# Replacements in a minibinder against a bacterial nitrogenase-associated protein

The starting design is a 78-residue helical minibinder that sits with its first and third helices against a bacterial nitrogenase-associated protein. Every structure and binding outcome described here is computed, and none is measured.

Target sequence: MARVIFYEKPGCINNTKQKALLRAAGHELAERSILTHPWTAEELVAFFGALPVREWFNRAAPRVKSGQVVPEQMEPDSAIAAMLEEPLLIRRPLMQSGQRRMVGFDQDAVHAWIGLWPEGSPRDREDLQHCPRTTEGESCPEP

Starting design: MSEKSKKILDIISDMDMEFYRESPDGTEDGIKEFQNKYLNLLLKYKDDPEARKVILEQIKDQFGEDGVKEILEELKKQ

Modelled complex:
Amino acid sequence: MARVIFYEKPGCINNTKQKALLRAAGHELAERSILTHPWTAEELVAFFGALPVREWFNRAAPRVKSGQVVPEQMEPDSAIAAMLEEPLLIRRPLMQSGQRRMVGFDQDAVHAWIGLWPEGSPRDREDLQHCPRTTEGESCPEP
Amino acid sequence: MSEKSKKILDIISDMDMEFYRESPDGTEDGIKEFQNKYLNLLLKYKDDPEARKVILEQIKDQFGEDGVKEILEELKKQ
Repeated sequence: MARVIFYEKPGCINNTKQKALLRAAGHELAERSILTHPWTAEELVAFFGALPVREWFNRAAPRVKSGQVVPEQMEPDSAIAAMLEEPLLIRRPLMQSGQRRMVGFDQDAVHAWIGLWPEGSPRDREDLQHCPRTTEGESCPEP
Repeated sequence: MSEKSKKILDIISDMDMEFYRESPDGTEDGIKEFQNKYLNLLLKYKDDPEARKVILEQIKDQFGEDGVKEILEELKKQ
């Protein structure tokens, strides 16, 4: 069990499902609105860490979809300035437990971080052992 | 992307930011009010298939497939 600060867009269906998974695993959530939290540049940089700038963005944001914001072409300082002005651009959720932070919600990564399912379940971890990961330059068709 | 689709996305972005600035919580009443803003946008553009597609994609991103069905059912009553 961990205590997680969960930065969300209130009412977002995906954030709601993610919170349900975390609560079902026994974690406690401190919910915060990503849109009204008084972000500083330093706070956002601490979450994003070593991620490429293109991975900082919410791809569903209208101004990303329209091409007015092009994540692949933005410098880090410009990306942060844009996100401070328009928090809808920030990739969701942002999560923190203690000193550790996570951007976005990947179930395998969350399980490795704080746990999502009973220990000893071979489900997703062993299936991934037989399938090349996209981060290694390959797509994996699931059986 | 067409100029029309970009204008619709700008309208949606401004609508989202204005709404969350005024009513930032996720209460049931707040969510219904937000859904009604999308319903009214669909009504304004009901005879424009390109605009409707863009609006429905944003509804799906925010409220999921069930939200799309709920808003479309309400639209038929109009």

Along binder helix 1, Lys6, Leu9, Asp10, Ser13 and Asp14 face the target segment from Pro62 to Gln68. Further on, binder Asp16, Met17 and Tyr20 meet target Lys9, Pro10, Leu35, Glu86 and Leu88. Helix 3 reaches target Lys65, Lys9 and Ile13. Each trial makes replacements in the working design, the best binder so far, and is compared with it.

## Helix 1 and its partners on the target

Trial 1 puts glutamate in place of Ser13, which rests on target Pro62 and Arg63 and hydrogen-bonds to target Arg63 and Glu86. Predicted binding is much weaker. The variant has no reliable placement, possibly because glutamate is too long for the site and repels target Glu86.

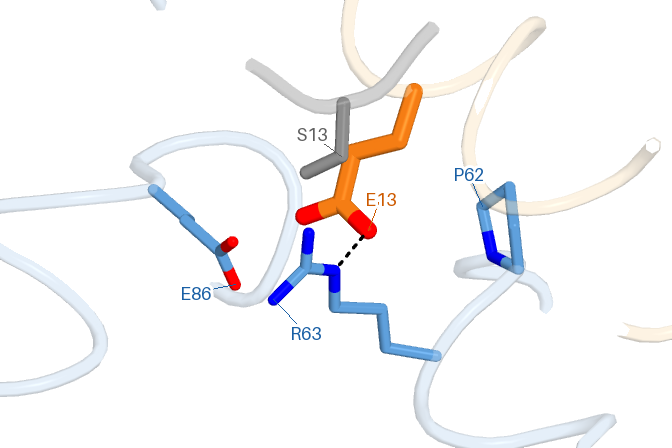
Glutamate in place of Ser13 near target Pro62, Arg63 and Glu86, with the old side chain gray, the new one orange and target residues blue. Dashes in these pictures mark polar contacts in a single prediction; a bond that most other predictions lack is treated as absent in the text.

Trial 2 tests glutamine in place of Asp10, which forms a salt bridge with target Arg63 and a hydrogen bond with target Gln68. The replacement is predicted to weaken binding. Glutamine keeps only the hydrogen bond, so the likely cost is a charge pair lost with nothing in return.

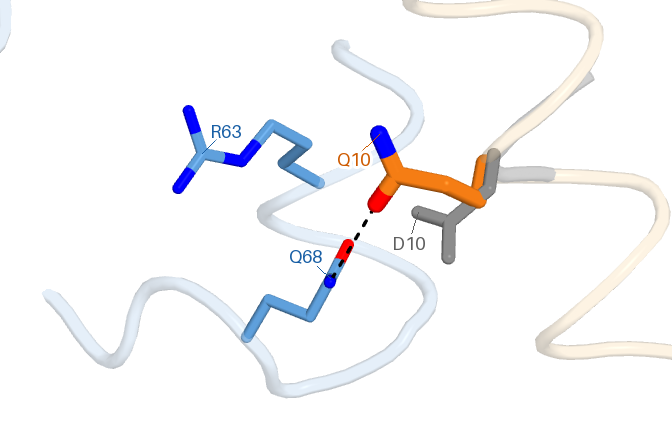
Glutamine in place of Asp10, beside target Arg63 and Gln68.

Trial 3 combines alanine in place of Ser13, which contacts target Pro62, Arg63 and Glu86, with arginine in place of Gln58, a hydrogen-bond partner of target Lys65. The variant is less likely to bind, by the model, and its position is uncertain. Arginine may repel that lysine, but the two effects are not separated.

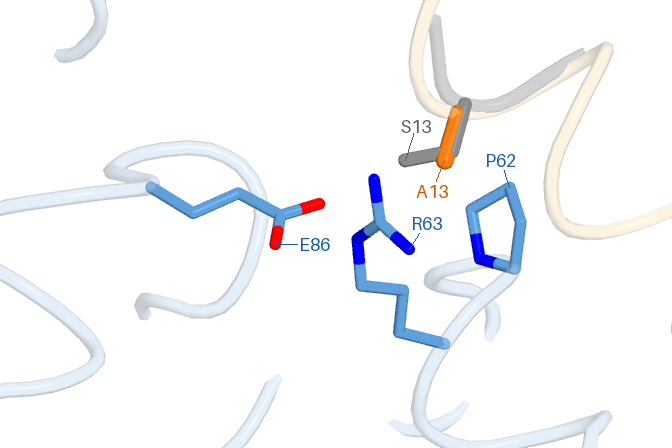
Alanine in place of Ser13, with target Pro62, Arg63 and Glu86.

Trial 4 introduces histidine in place of Asp10, the partner of target Arg63 and Gln68. Predicted binding is stronger, and His10 enters the working design. Histidine lies against target Arg63, Ser66 and Gln68 and hydrogen-bonds to that serine. This broader fit appears to outweigh losing both the salt bridge and the contacts of binder Ser13 with target Arg63.

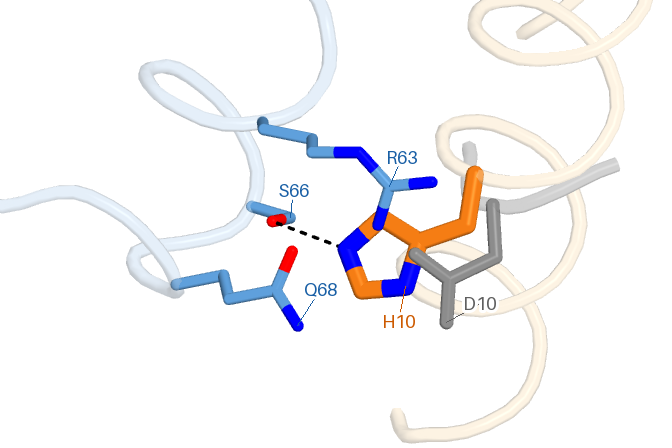
Histidine in place of Asp10, among target Arg63, Ser66 and Gln68.

Trial 5 has glycine in place of Lys6, which touches target Ser66, and phenylalanine in place of Tyr20, which contacts target Lys9, Pro10 and Leu35 and hydrogen-bonds to the proline's backbone. The pair is predicted to weaken binding greatly. No dependable complex emerges. Glycine may loosen the helix and phenylalanine lacks the hydrogen-bonding hydroxyl, so either could be responsible.

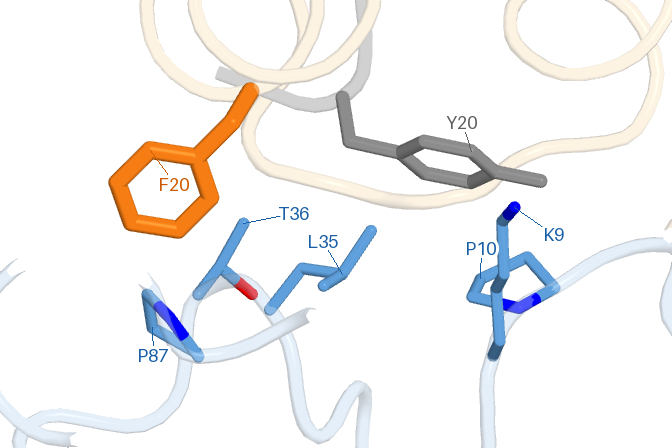
Phenylalanine in place of Tyr20, near target Lys9, Pro10 and Leu35.

## Helix 3 and the target segment from Lys9 to Ile13

Trial 6 puts tyrosine in place of Gln62 and leucine in place of Gly64. The glutamine lies against target Lys9, hydrogen-bonds to it, and shares a backbone hydrogen bond with target Ile13, which the glycine only grazes. The variant is far less likely to bind, by the model. Its placement is unresolved, perhaps because the added bulk keeps the two backbones apart.

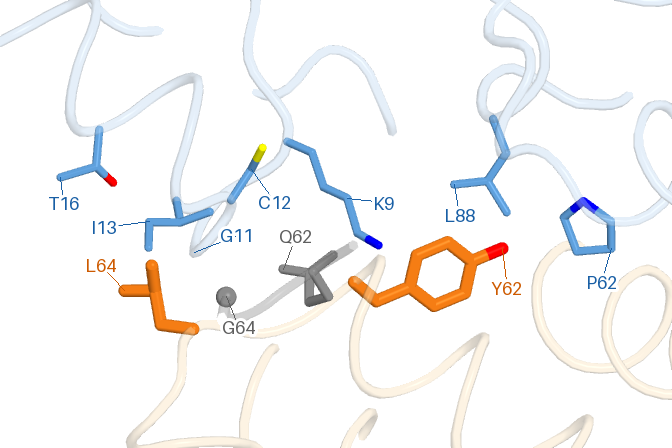
Tyrosine in place of Gln62 and leucine in place of Gly64, near target Lys9, Gly11, Cys12 and Ile13.

Trial 7 pairs serine in place of Gln62, the partner of target Lys9 and Ile13, with isoleucine in place of Phe63, which brushes target Gly11 and Ile13. Predicted binding is much weaker. Serine keeps both hydrogen bonds, isoleucine keeps the light contacts, and binder Ser13 regains its hydrogen bond to target Arg63. Lost packing against target Lys9 may matter, but the contacts explain little of so large a change.

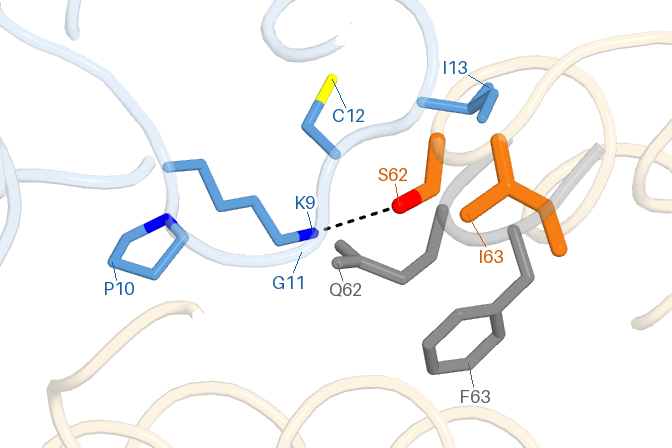
Serine in place of Gln62 and isoleucine in place of Phe63, along target residues Lys9 to Ile13.

Trial 8 carries glutamine in place of His10, which meets target Arg63, Ser66 and Gln68, and methionine in place of Gln62, which meets target Lys9 and Ile13. Together they are predicted to weaken binding sharply, and the binder cannot be placed with confidence. Methionine lacks the amide suited to the target lysine, and removing the histidine ring may add to the loss.

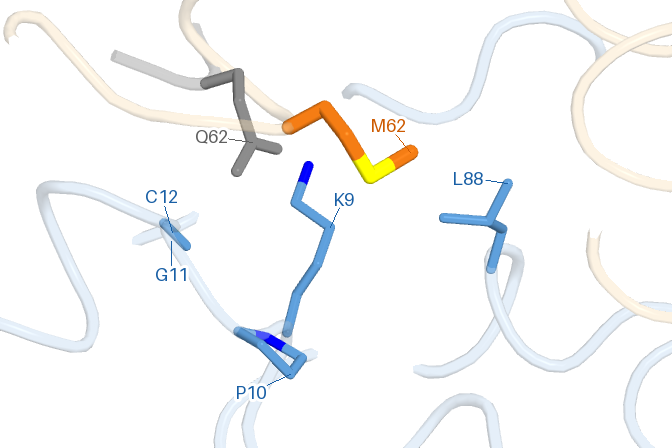
Methionine in place of Gln62, with target Lys9, Pro10, Gly11 and Cys12.

Trial 9 tests asparagine in place of Leu9, which covers target Pro62, Lys65 and Ser66, with leucine in place of Gln62, next to target Lys9 and Ile13. By the model, this variant is much less likely to bind. It finds no settled position, plausibly because a nonpolar contact turns polar while a polar one turns nonpolar.

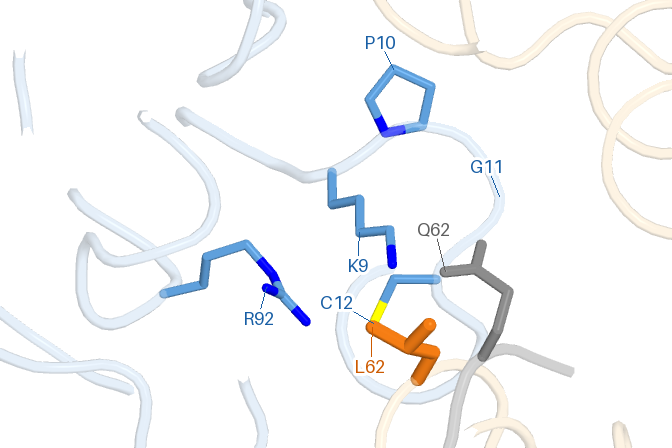
Leucine in place of Gln62, near target Lys9, Pro10, Gly11 and Cys12.

Trial 10 has only methionine in place of Phe63, a marginal contact of target Gly11 and Ile13. Predicted binding is far weaker. Methionine makes no lasting contact with the target. Since so little contact is lost, the ring may matter mainly for supporting the end of helix 3, which would also fit the isoleucine variant.

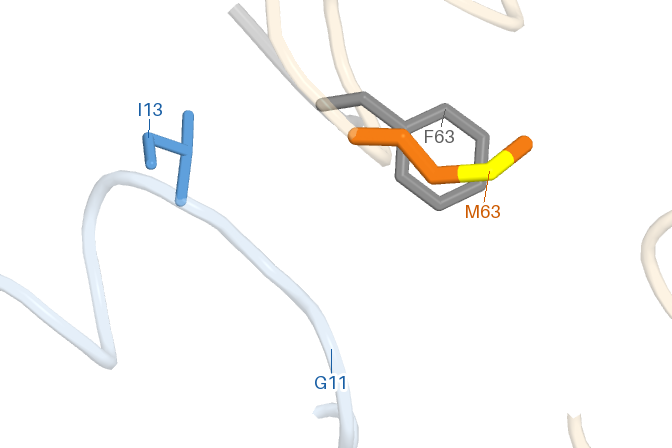
Methionine in place of Phe63, beside target Gly11 and Ile13.

## The middle of helix 1 and the surrounding rim

Trial 11 combines glutamine in place of His10, which contacts target Arg63, Ser66 and Gln68, with serine in place of Asp25, a loop residue that skims target Pro10. The variant is much less likely to bind, by the model, and has no clear bound arrangement. Losing the histidine's contacts probably contributes, although an effect on the loop cannot be excluded.

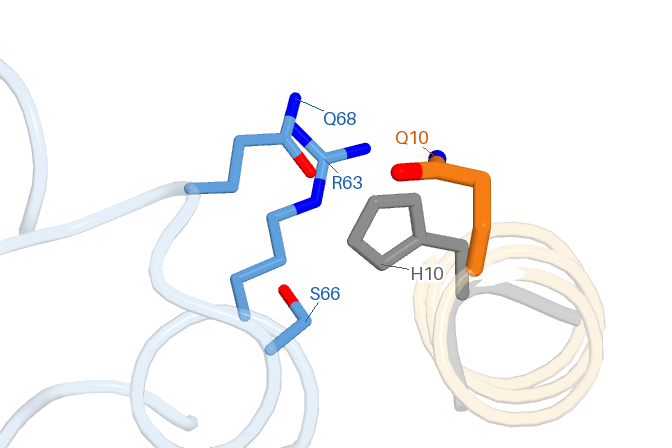
Glutamine in place of His10, with target Arg63, Ser66 and Gln68.

Trial 12 puts leucine in place of Ser13, now touching target Pro62 and Glu86, and asparagine in place of Met17, which lies across target Glu86, Pro87 and Leu88. The replacements are predicted to weaken binding greatly. No trustworthy complex results. Leucine may crowd a tight site, while asparagine would give up methionine's nonpolar reach.

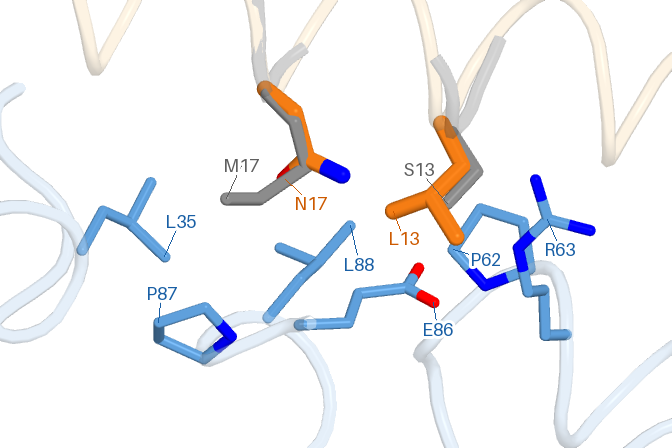
Leucine in place of Ser13 and asparagine in place of Met17, overlaid on the working design's pose near target Pro62, Arg63, Glu86, Pro87 and Leu88.

Trial 13 introduces glutamate in place of Asp16, which forms a salt bridge with target Lys9. This variant is more likely to bind, by the model, and becomes the working design. The salt bridge persists, and binder Ser13 again rests against target Arg63. The extra methylene may let the charges meet with less strain.

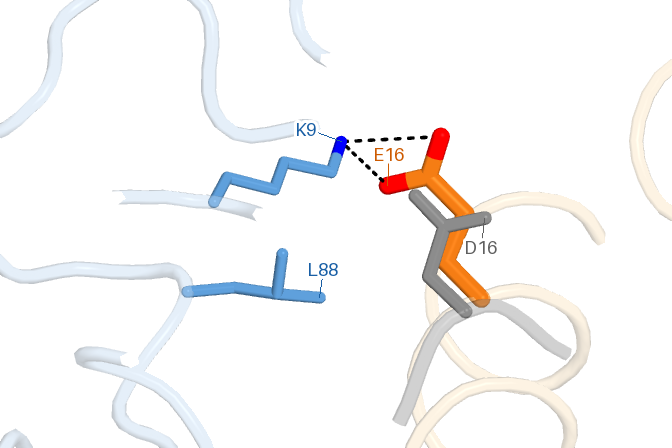
Glutamate in place of Asp16, beside target Lys9 and Leu88.

Trial 14 has glutamine in place of Ile12, at the edge of target Pro62, and valine in place of Ser13, which contacts target Pro62, Arg63 and Glu86. Predicted binding is much weaker, with no reliable placement. As with glutamate and leucine, crowding at binder position 13 is a plausible cause, though valine is not tested alone.

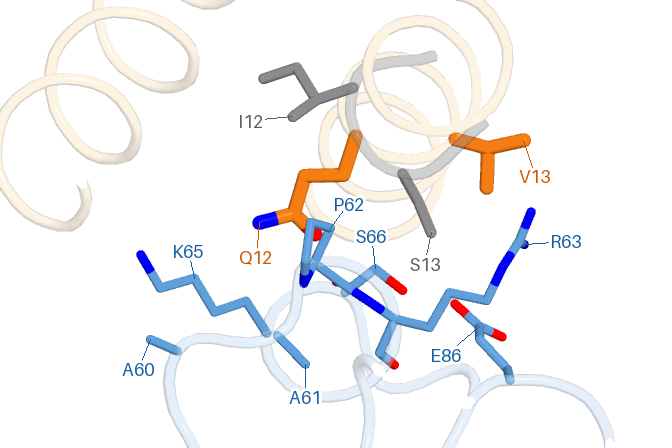
Glutamine in place of Ile12 and valine in place of Ser13, overlaid on the working design's pose near target Pro62, Arg63 and Glu86.

Trial 15 tests phenylalanine in place of Leu9, which sits on target Pro62, Lys65 and Ser66, with leucine in place of Phe34, which has no persistent target contact. The pair is predicted to strengthen binding, and both are carried forward. Phenylalanine meets the same three residues, while the salt bridge to target Lys65 passes from binder Asp61 to Glu57. The ring may cover this patch more fully, but repacking within the binder could also contribute.

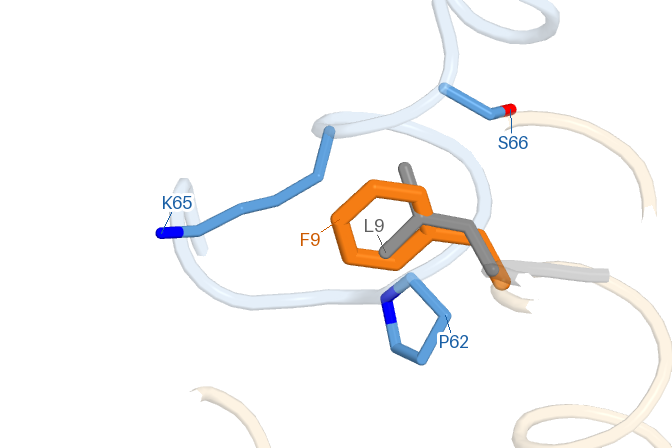
Phenylalanine in place of Leu9, with target Pro62, Lys65 and Ser66.

Trial 16 pairs alanine in place of Ser13, still against target Pro62, Arg63 and Glu86, with phenylalanine in place of Tyr38, which does not steadily touch the target. Predicted binding is stronger, and both join the working design. Alanine keeps the packing without the hydrogen bond to target Glu86, and binder Gln58 gains contact with target Pro62 and a hydrogen bond to the backbone of target Ala60. A small, helix-favoring residue may seat well here, although neither replacement is isolated. The loss in trial 3 may therefore reflect its arginine or its different background.

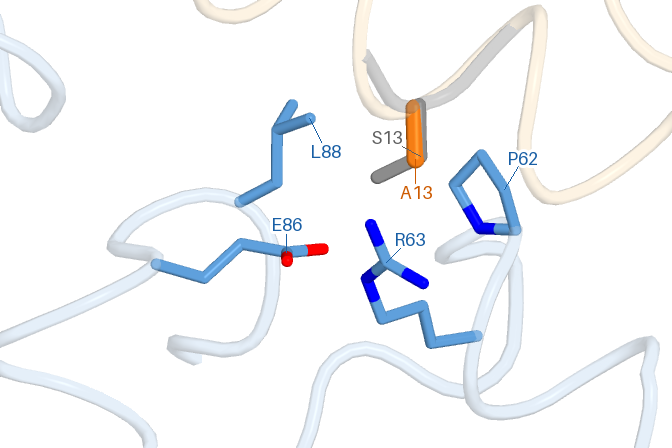
Alanine in place of Ser13, among target Pro62, Arg63, Glu86 and Leu88.

Trial 17 puts leucine in place of Gly26, which grazes target Pro10, and alanine in place of Gln62, hydrogen-bonded to target Lys9 and Ile13. The variant is far less likely to bind, by the model. Leucine settles against the proline and binder His10 gains a hydrogen bond to target Gln68, but alanine makes only faint contacts and binder Gln58 leaves target Pro62. Losing the glutamine's interactions probably outweighs the gains.

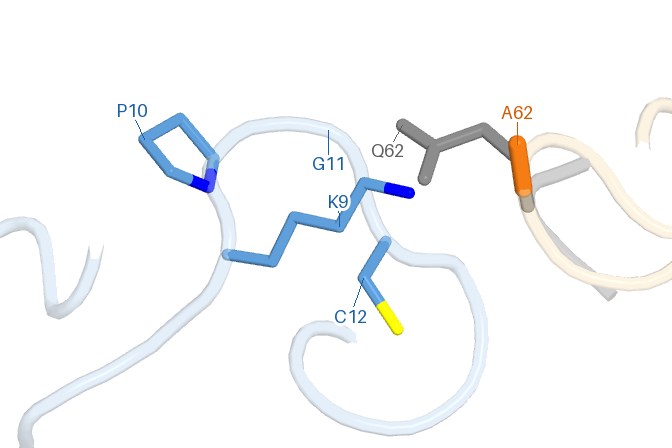
Alanine in place of Gln62, near target Lys9, Pro10, Gly11 and Cys12.

## The interface as a whole

The best design overall is the working design from trial 16, carrying Phe9, His10, Ala13, Glu16, Leu34 and Phe38. Its predicted binding is much stronger than that of the starting design, and its interface is modelled with confidence.

Final design: MSEKSKKIFHIIADMEMEFYRESPDGTEDGIKELQNKFLNLLLKYKDDPEARKVILEQIKDQFGEDGVKEILEELKKQ

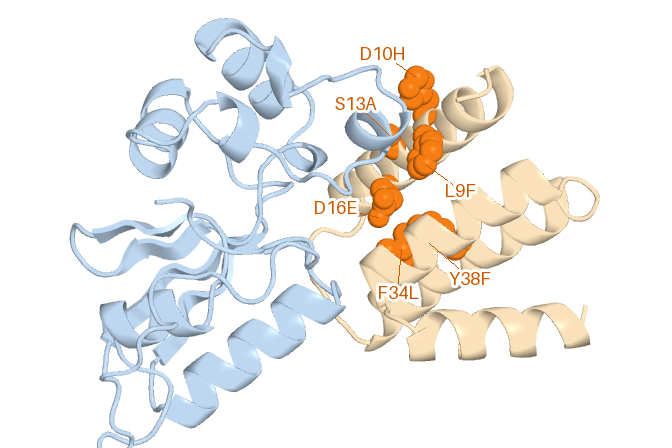
The final complex, with the target pale blue, the binder pale orange and side chains that differ from the start as orange spheres.

Against the target segment from Pro62 to Gln68, the predictions favor a large nonpolar side chain at binder position 9, histidine at 10, and a small residue, alanine or serine, at 13. Acidic residues meet the target's positive charges: binder Asp14, Glu16 and Glu57 pair with target Arg63, Lys9 and Lys65, respectively, with glutamate preferred over aspartate at 16.

The predictions also favor keeping binder Met17 over target Glu86 to Leu88, binder Tyr20 on target Pro10, and binder Gln62 against target Lys9 and Ile13, although these are only ever replaced alongside another residue. Binder Phe63 appears important despite its slight contact. Designs fare worse in the predictions when they enlarge position 13, put glutamine at 10, or alter Gln62 or Phe63 at the end of helix 3.